Biochemist: The target is a DUF1878 family protein from Halobacillus, with this sequence: MEREDSYKDLHFQVHLLLNVKEMKHYPFTQMVIKHGLTEAEYLETIRLFEELEHTYEQDQEDGLIDHSPLLIHFAGMLCYKMPVEATIMAMYEENIHPSLTDRLLKLIRI

The starting minibinder is: SEDLIEELAEEVAEKVVERYYELAKEYDDEPIAEKGEERAKKVVEKFEEDPEAGLEEILEVLEDLDEIIEKNSQ

Predicted complex (target, then binder):
């Protein structure tokens, strides 16, 4: 059972890398491998960003100007293996949810 | 389980050869394709040693491909 779980995560990590065309353009993918995220942890991270993007879009439609709760939510829910600021920067550089990640980066720099 | 790792290693080896061949063709540089064949053999050997060694070899391959692209993009 442990060996099959290890194979599943190895298979995930290998196939994630096989989709990379140039390493310098995939800093978030590099972090996933470097920090040893399982497929479940990776998918939870992707879902977190998707949920926060939907919240951000709704907040903008509602006229909210204070977006600091998005950063608090992200930091509280992000996989423990992933540093918060570095992860946001890597996702921004890899063009993952660029509107949201740009907002989150501005919140950090305040 | 060994059969699965062997199948994975062969799949990686095929992709490695393909990636180097594409660059060799794009840059008209047959030595790049020869390097790809050597890298693919090493990937398989590393997976046979242990899966983590195989993963590290893929990282080395991707770094080498980046270097080839940068060298030929100037």
């Amino acid at each position: 059972m442990e060996r099959e779980d290890s194979y599943k995560d190895l298979h995930f990590q290998v196939h994630l890398l096989l989709n990379v065309k140039e390493m310098k353009h995939y800093p978030f993918t590099q972090m996933v491998i470097k920090h040893g995220l399982t497929e479940a942890e990776y998918l939870e991270t992707i879902r977190l960003f998707e949920e926060l993007e939907h919240t951000y879009e709704q907040d903008q439609e509602d006229g909210l100007i204070d977006h600091s709760p998005l950063l608090i939510h992200f930091a509280g829910m992000l996989c423990y293996k992933m540093p918060v600021e570095a992860t946001i920067m890597a996702m921004y550089e890899e063009n993952i949810h660029p509107s949201l990640t740009d907002r989150l980066l501005k919140l950090i720099r305040i | 389980s060994e059969d699965l790792i062997e199948e994975l290693a062969e799949e990686v080896a095929e992709k490695v050869v393909e990636r180097y061949y594409e660059l060799a063709k794009e840059y008209d540089d047959e030595p790049i394709a020869e390097k790809g064949e050597e890298r693919a053999k090493k990937v398989v050997e590393k997976f046979e040693e242990d899966p983590e060694a195989g993963l590290e070899e893929i990282l080395e391959v991707l770094e080498d491909l980046d270097e080839i692209i940068e060298k030929n993009s100037q």

Structural biologist: All structures and binding effects here are computed predictions, not experimental measurements.

Biochemist: Step 1 mutates the binder with L8W and L55S. What do those leucines touch?

Structural biologist: L8 lies against target L10, H11 and V14, and L55 against target Q13, V14, L17 and I33. The pair is predicted to be severely damaging, with no reliable binding arrangement. Tryptophan may crowd one greasy patch while serine leaves another uncovered.

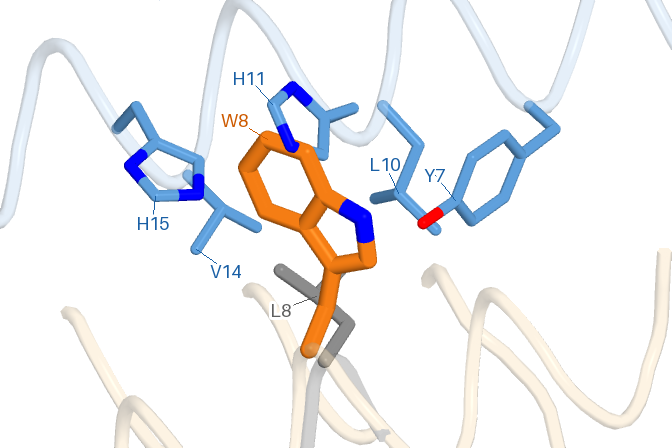
Binder L8W overlaid on the parent's pose, with the old side chain gray, the new one orange and target Y7, L10, H11, V14 and H15 blue. Each close-up shows one of several predicted models, with close polar atoms joined by dashes; some don't hold up in repeat predictions, and the text doesn't count them.

Biochemist: Step 2 tries E63L and E70D on the starting design.

Structural biologist: Neither glutamate has a steady target contact. Together the mutations are predicted to boost binding, so this becomes the parent. L63 meets target M23, D70 forms a salt bridge with target K24, and binder F47 now reaches target L10. Added hydrophobic contact and charge pairing could both contribute.

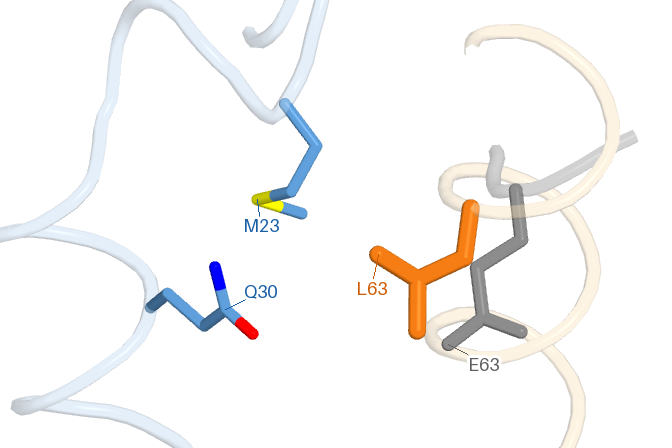
Binder E63L near target M23 and Q30.

Biochemist: What about step 3, with V12I, P51I, D66Y and D70E?

Structural biologist: V12 grazes target V14 and L18, P51 touches target L10, and D70 pairs with target K24. D66 rests against target E22 and M23 and hydrogen-bonds to the backbone of target M23 and K24. The set is predicted to diminish binding sharply. No credible complex emerges; tyrosine may disrupt those backbone bonds, but any of the mutations could be responsible.

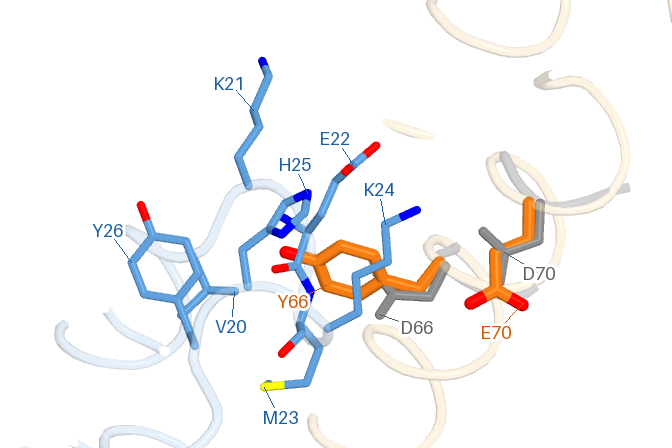
Binder D66Y and D70E overlaid on the parent's pose, beside target E22, M23 and K24.

Biochemist: Step 4 is L62V alone.

Structural biologist: L62 nestles against target L17 and M23. Valine is predicted to be highly damaging, and the binder's placement becomes uncertain. Although still hydrophobic, it is shorter and less suited to a helix, so it probably cannot fill the same space.

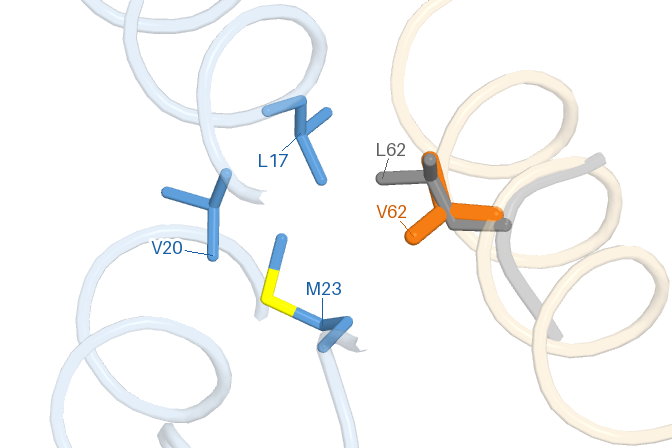
Binder L62V beside target L17, V20 and M23.

Biochemist: How do L55G and D66E fare in step 5?

Structural biologist: In this parent, L55 contacts target Q13 and V14, while D66 bonds to the backbone of target M23 and K24. The combination is predicted to diminish binding greatly, leaving no dependable model. Glycine removes a packing side chain and can loosen a helix, while glutamate may overshoot aspartate's partners.

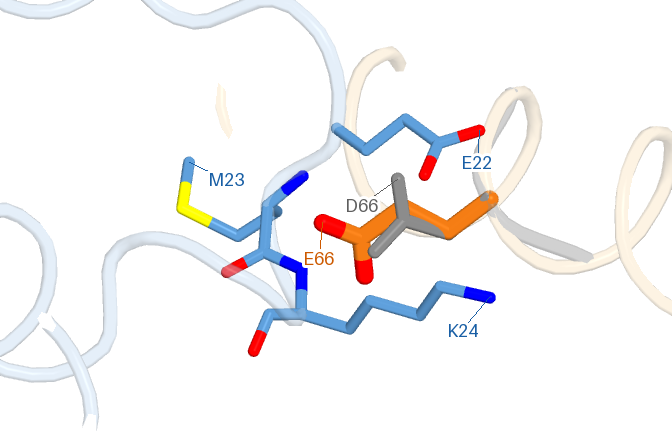
Binder D66E overlaid on the parent's pose, near target E22, M23 and K24.

Biochemist: Step 6 combines E11L, V12W, I69H and D70E.

Structural biologist: E11 hydrogen-bonds to target H15, V12 brushes target V14 and L18, I69 touches target E22, and D70 pairs with target K24. This group is predicted to be very damaging. Without a trustworthy complex the cause is unclear, though leucine cannot make E11's hydrogen bond and tryptophan needs much more room than valine.

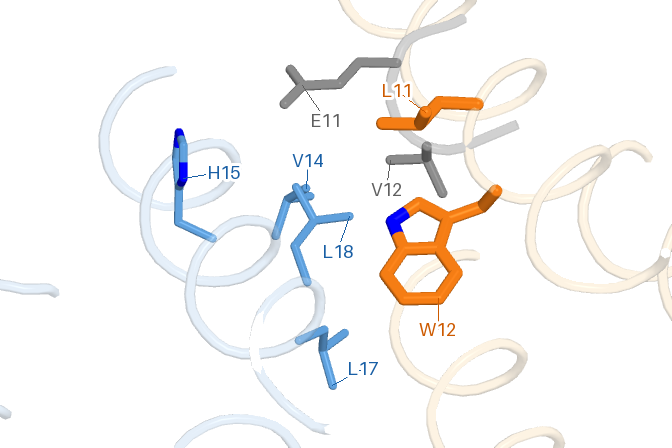
Binder V12W and E11L with target V14, H15, L17 and L18.

Biochemist: And R19I, in step 7?

Structural biologist: R19 hydrogen-bonds to the backbone of target L18 and V20, where a helix runs into a loop. Replacing it is predicted to diminish binding drastically, and no convincing pose remains. Arginine's long side chain can donate hydrogen bonds to exposed carbonyls; isoleucine's cannot, which likely removes an anchor.

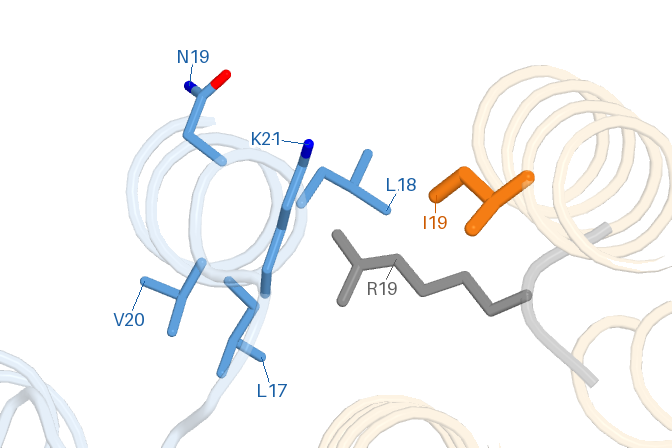
Binder R19I near target L18, V20 and K21.

Biochemist: Step 8 brings in L8D and L63F.

Structural biologist: L8 covers target L10, H11 and V14, and L63 touches target M23. These mutations are predicted to be strongly damaging, with the binder finding no well-defined position. Burying aspartate's charge against hydrophobic residues is a plausible cause, although the phenylalanine might also fit poorly.

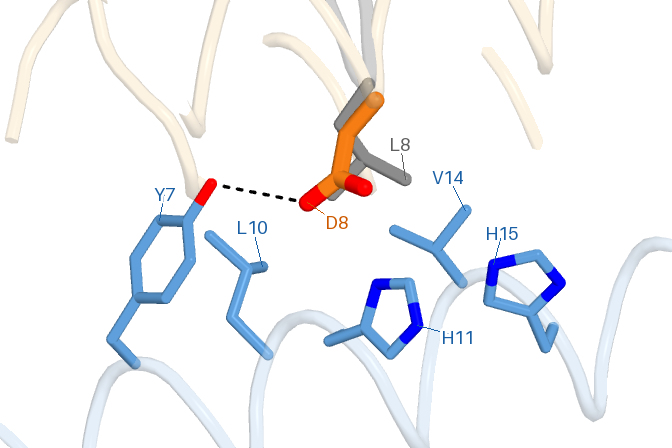
Binder L8D facing target L10, H11 and V14.

Biochemist: Step 9 pairs R19L with D66E.

Structural biologist: Both original residues bond to the target's backbone, R19 at L18 and V20, and D66 at M23 and K24. Binding is predicted to diminish steeply, and the complex cannot be placed reliably. Leucine, like isoleucine, lacks arginine's donors, which may suffice to explain this, so glutamate's own effect stays unresolved.

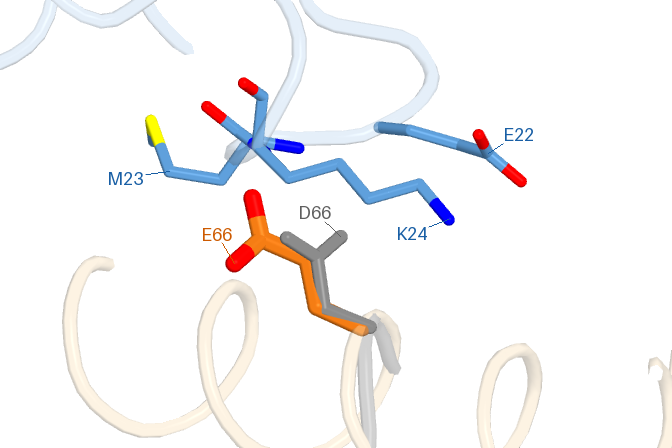
Binder D66E overlaid on the parent's pose, beside target E22, M23 and K24.

Biochemist: What happens with E2D and L55F in step 10?

Structural biologist: E2 makes no consistent target contact, whereas L55 sits against target Q13 and V14. The pair is predicted to be badly damaging and yields no clear binding mode. An aromatic ring fitting poorly at position 55 seems the likelier cause, though E2D is not separately assessed.

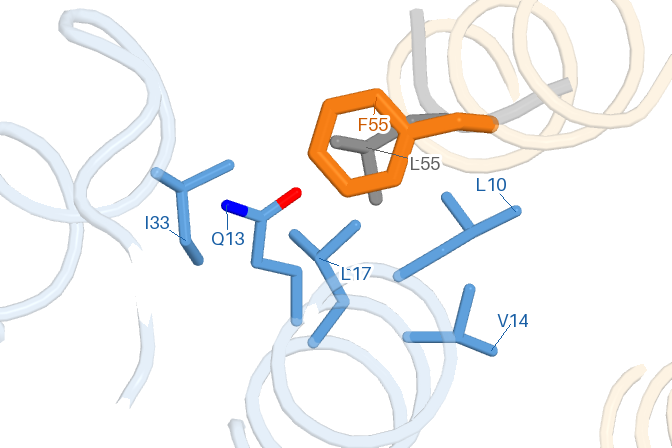
Binder L55F among target L10, Q13, V14, L17 and I33.

Biochemist: Step 11 changes just one residue, L4R.

Structural biologist: L4 leans on target Y7. Arginine is predicted to boost binding substantially, and this design becomes the parent. R4 keeps the tyrosine contact and adds a salt bridge to target E4, so its hydrocarbon stem and charged tip both appear useful. The gain comes despite binder D66 now lying near the similarly charged target E22.

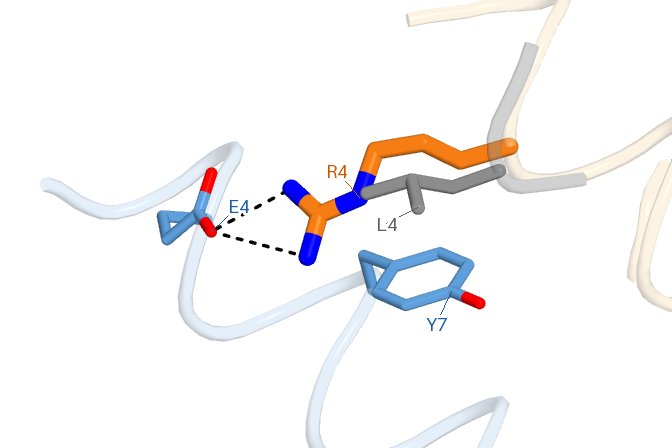
Binder L4R with target E4 and Y7.

Biochemist: Step 12 introduces V12A, K15E, E56M and I58L.

Structural biologist: Here V12 and K15 both touch target L18, E56 has no stable partner, and I58 contacts target V14 and L17. The set is predicted to be advantageous, and all of it carries into the new parent. M56 reaches target I33, L58 covers target L17 and L18, E15 still meets target L18, and A12 only skims the surface. Binder I5 picks up target L10, while R19 trades a backbone bond at target K21 for one at L18. Broader hydrophobic coverage may explain the gain, but no single mutation can be credited.

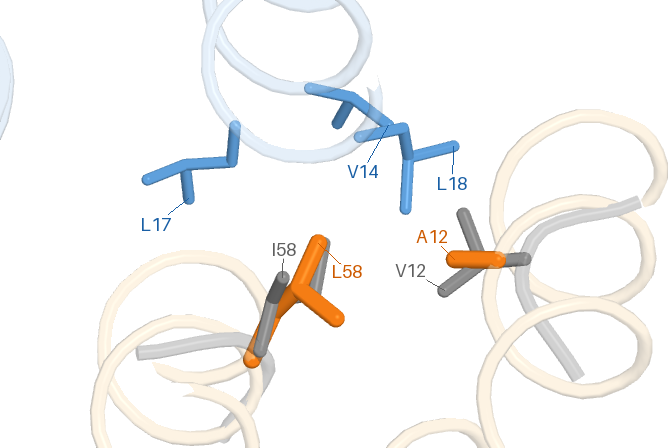
Binder I58L and V12A beside target V14, L17 and L18.

Biochemist: Next come L8T and L55Q, in step 13.

Structural biologist: L8 packs against target L10, H11 and V14, and L55 spans target Q13, V14, L17 and I33. The mutations are predicted to diminish binding considerably. A pose persists, but T8 loses target H11, and Q55 touches only target L10 and Q13. Binder E11 also loses target H15, and M56 leaves target I33. These more polar side chains probably cover the hydrophobic face poorly.

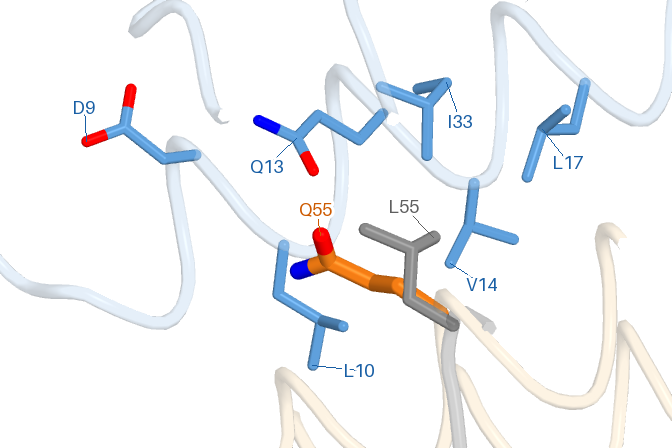
Binder L55Q near target L10, Q13, V14, L17 and I33.

Biochemist: Step 14 takes A12V, L55F, L58V and L62V together.

Structural biologist: A12 lightly touches target V14 and L18. The leucines all contact target L17, with L55 also reaching target I33, L58 target L18, and L62 target M23. The result is predicted to be profoundly damaging, with no settled pose. Packing around target L17 is probably disrupted, and L62V was already heavily penalized alone.

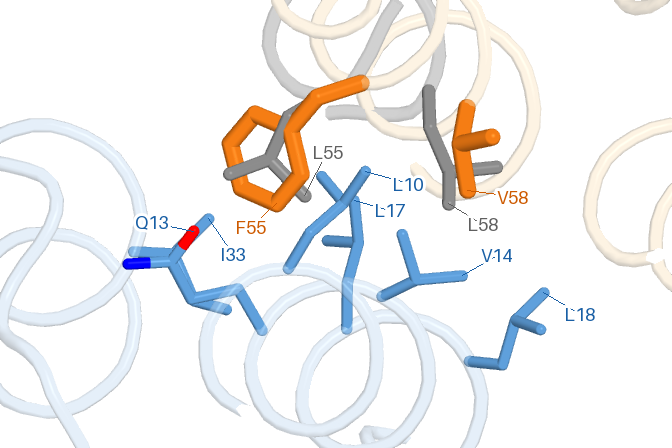
Binder L55F and L58V around target V14, L17, L18 and I33.

Biochemist: What of L8Y, F47Y, L55M and D70A in step 15?

Structural biologist: L8, F47 and L55 converge on target V14 and its neighbors, while D70 pairs with target K24. Binding is predicted to diminish markedly, with no reliable complex to inspect. The tyrosines may push hydroxyls into a greasy region, methionine may fit differently, and alanine cannot form the salt bridge; their effects are inseparable here.

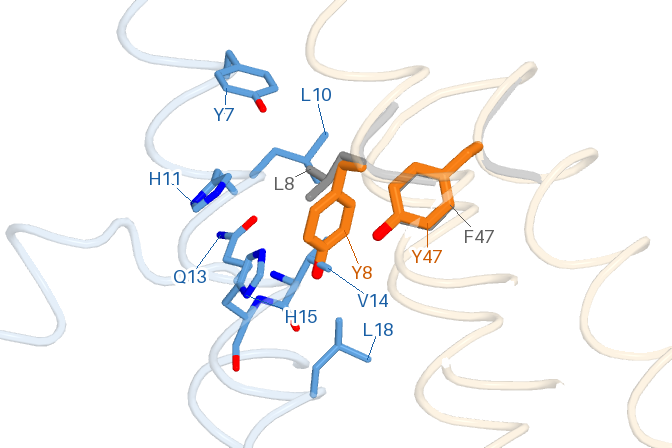
Binder L8Y and F47Y overlaid on the parent's pose, near target L10, H11 and V14.

Biochemist: Step 16 is D66A by itself.

Structural biologist: D66 sits close to the negative target E22, touches target M23, and bonds to the backbone of target M23 and K24. Alanine is predicted to be seriously damaging. A66 merely touches target K24, the backbone bonds vanish, and binder E11 loses target H15. Those backbone bonds apparently outweigh any repulsion, and their geometry might also explain why designs with glutamate or tyrosine here fare poorly.

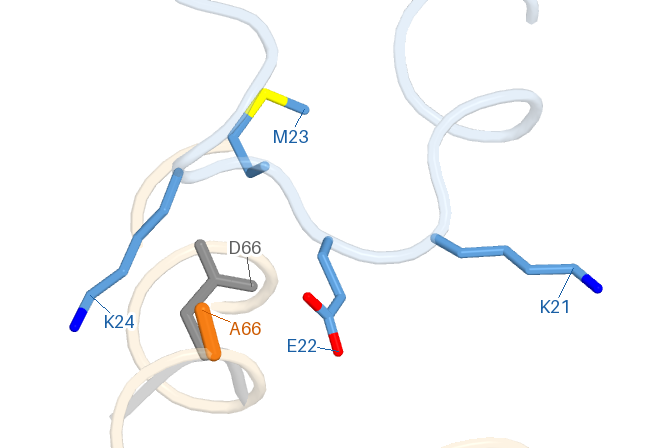
Binder D66A near target K21, E22, M23 and K24.

Biochemist: Which design is best overall?

Structural biologist: The parent from step 12, carrying L4R, V12A, K15E, E56M, I58L, E63L and E70D. It has a confidently modelled interface and is predicted to bind far better than the start. Its sequence is: SEDRIEELAEEAAEEVVERYYELAKEYDDEPIAEKGEERAKKVVEKFEEDPEAGLMELLEVLLDLDEIIDKNSQ

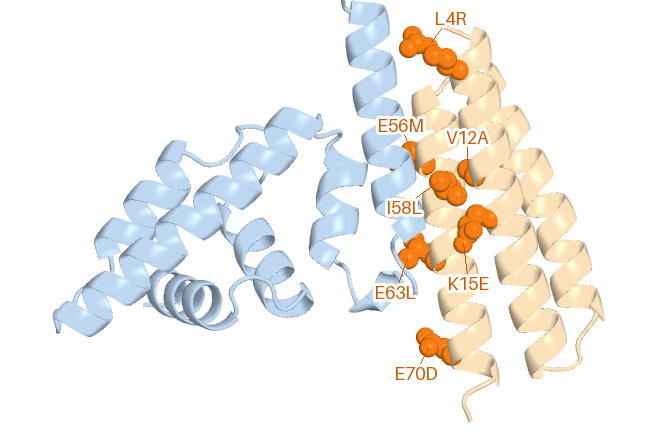
The final complex, with the target pale blue, the binder pale orange and side chains that differ from the start as orange spheres.

Biochemist: So what does this target want from a binder?

Structural biologist: The predictions favor a closely fitted hydrophobic surface over target L10, V14, L17, L18, M23 and I33. That means leucine at binder positions 8, 55 and 62, supported by F47, M56, L58 and L63. Around it they favor polar anchors: binder R4 for target E4 and Y7, R19 and D66 for the target's loop backbone, E11 for target H15, and D70 for target K24. Single mutations give the clearest evidence, at positions 4, 19, 62 and 66; the rest is inferred from combinations and contacts.

They argue against shortening L62 or removing the hydrogen-bonding groups of R19 and D66. Polar or aromatic replacements at 8 and 55 also look risky, since every design that alters either leucine is predicted to bind much worse.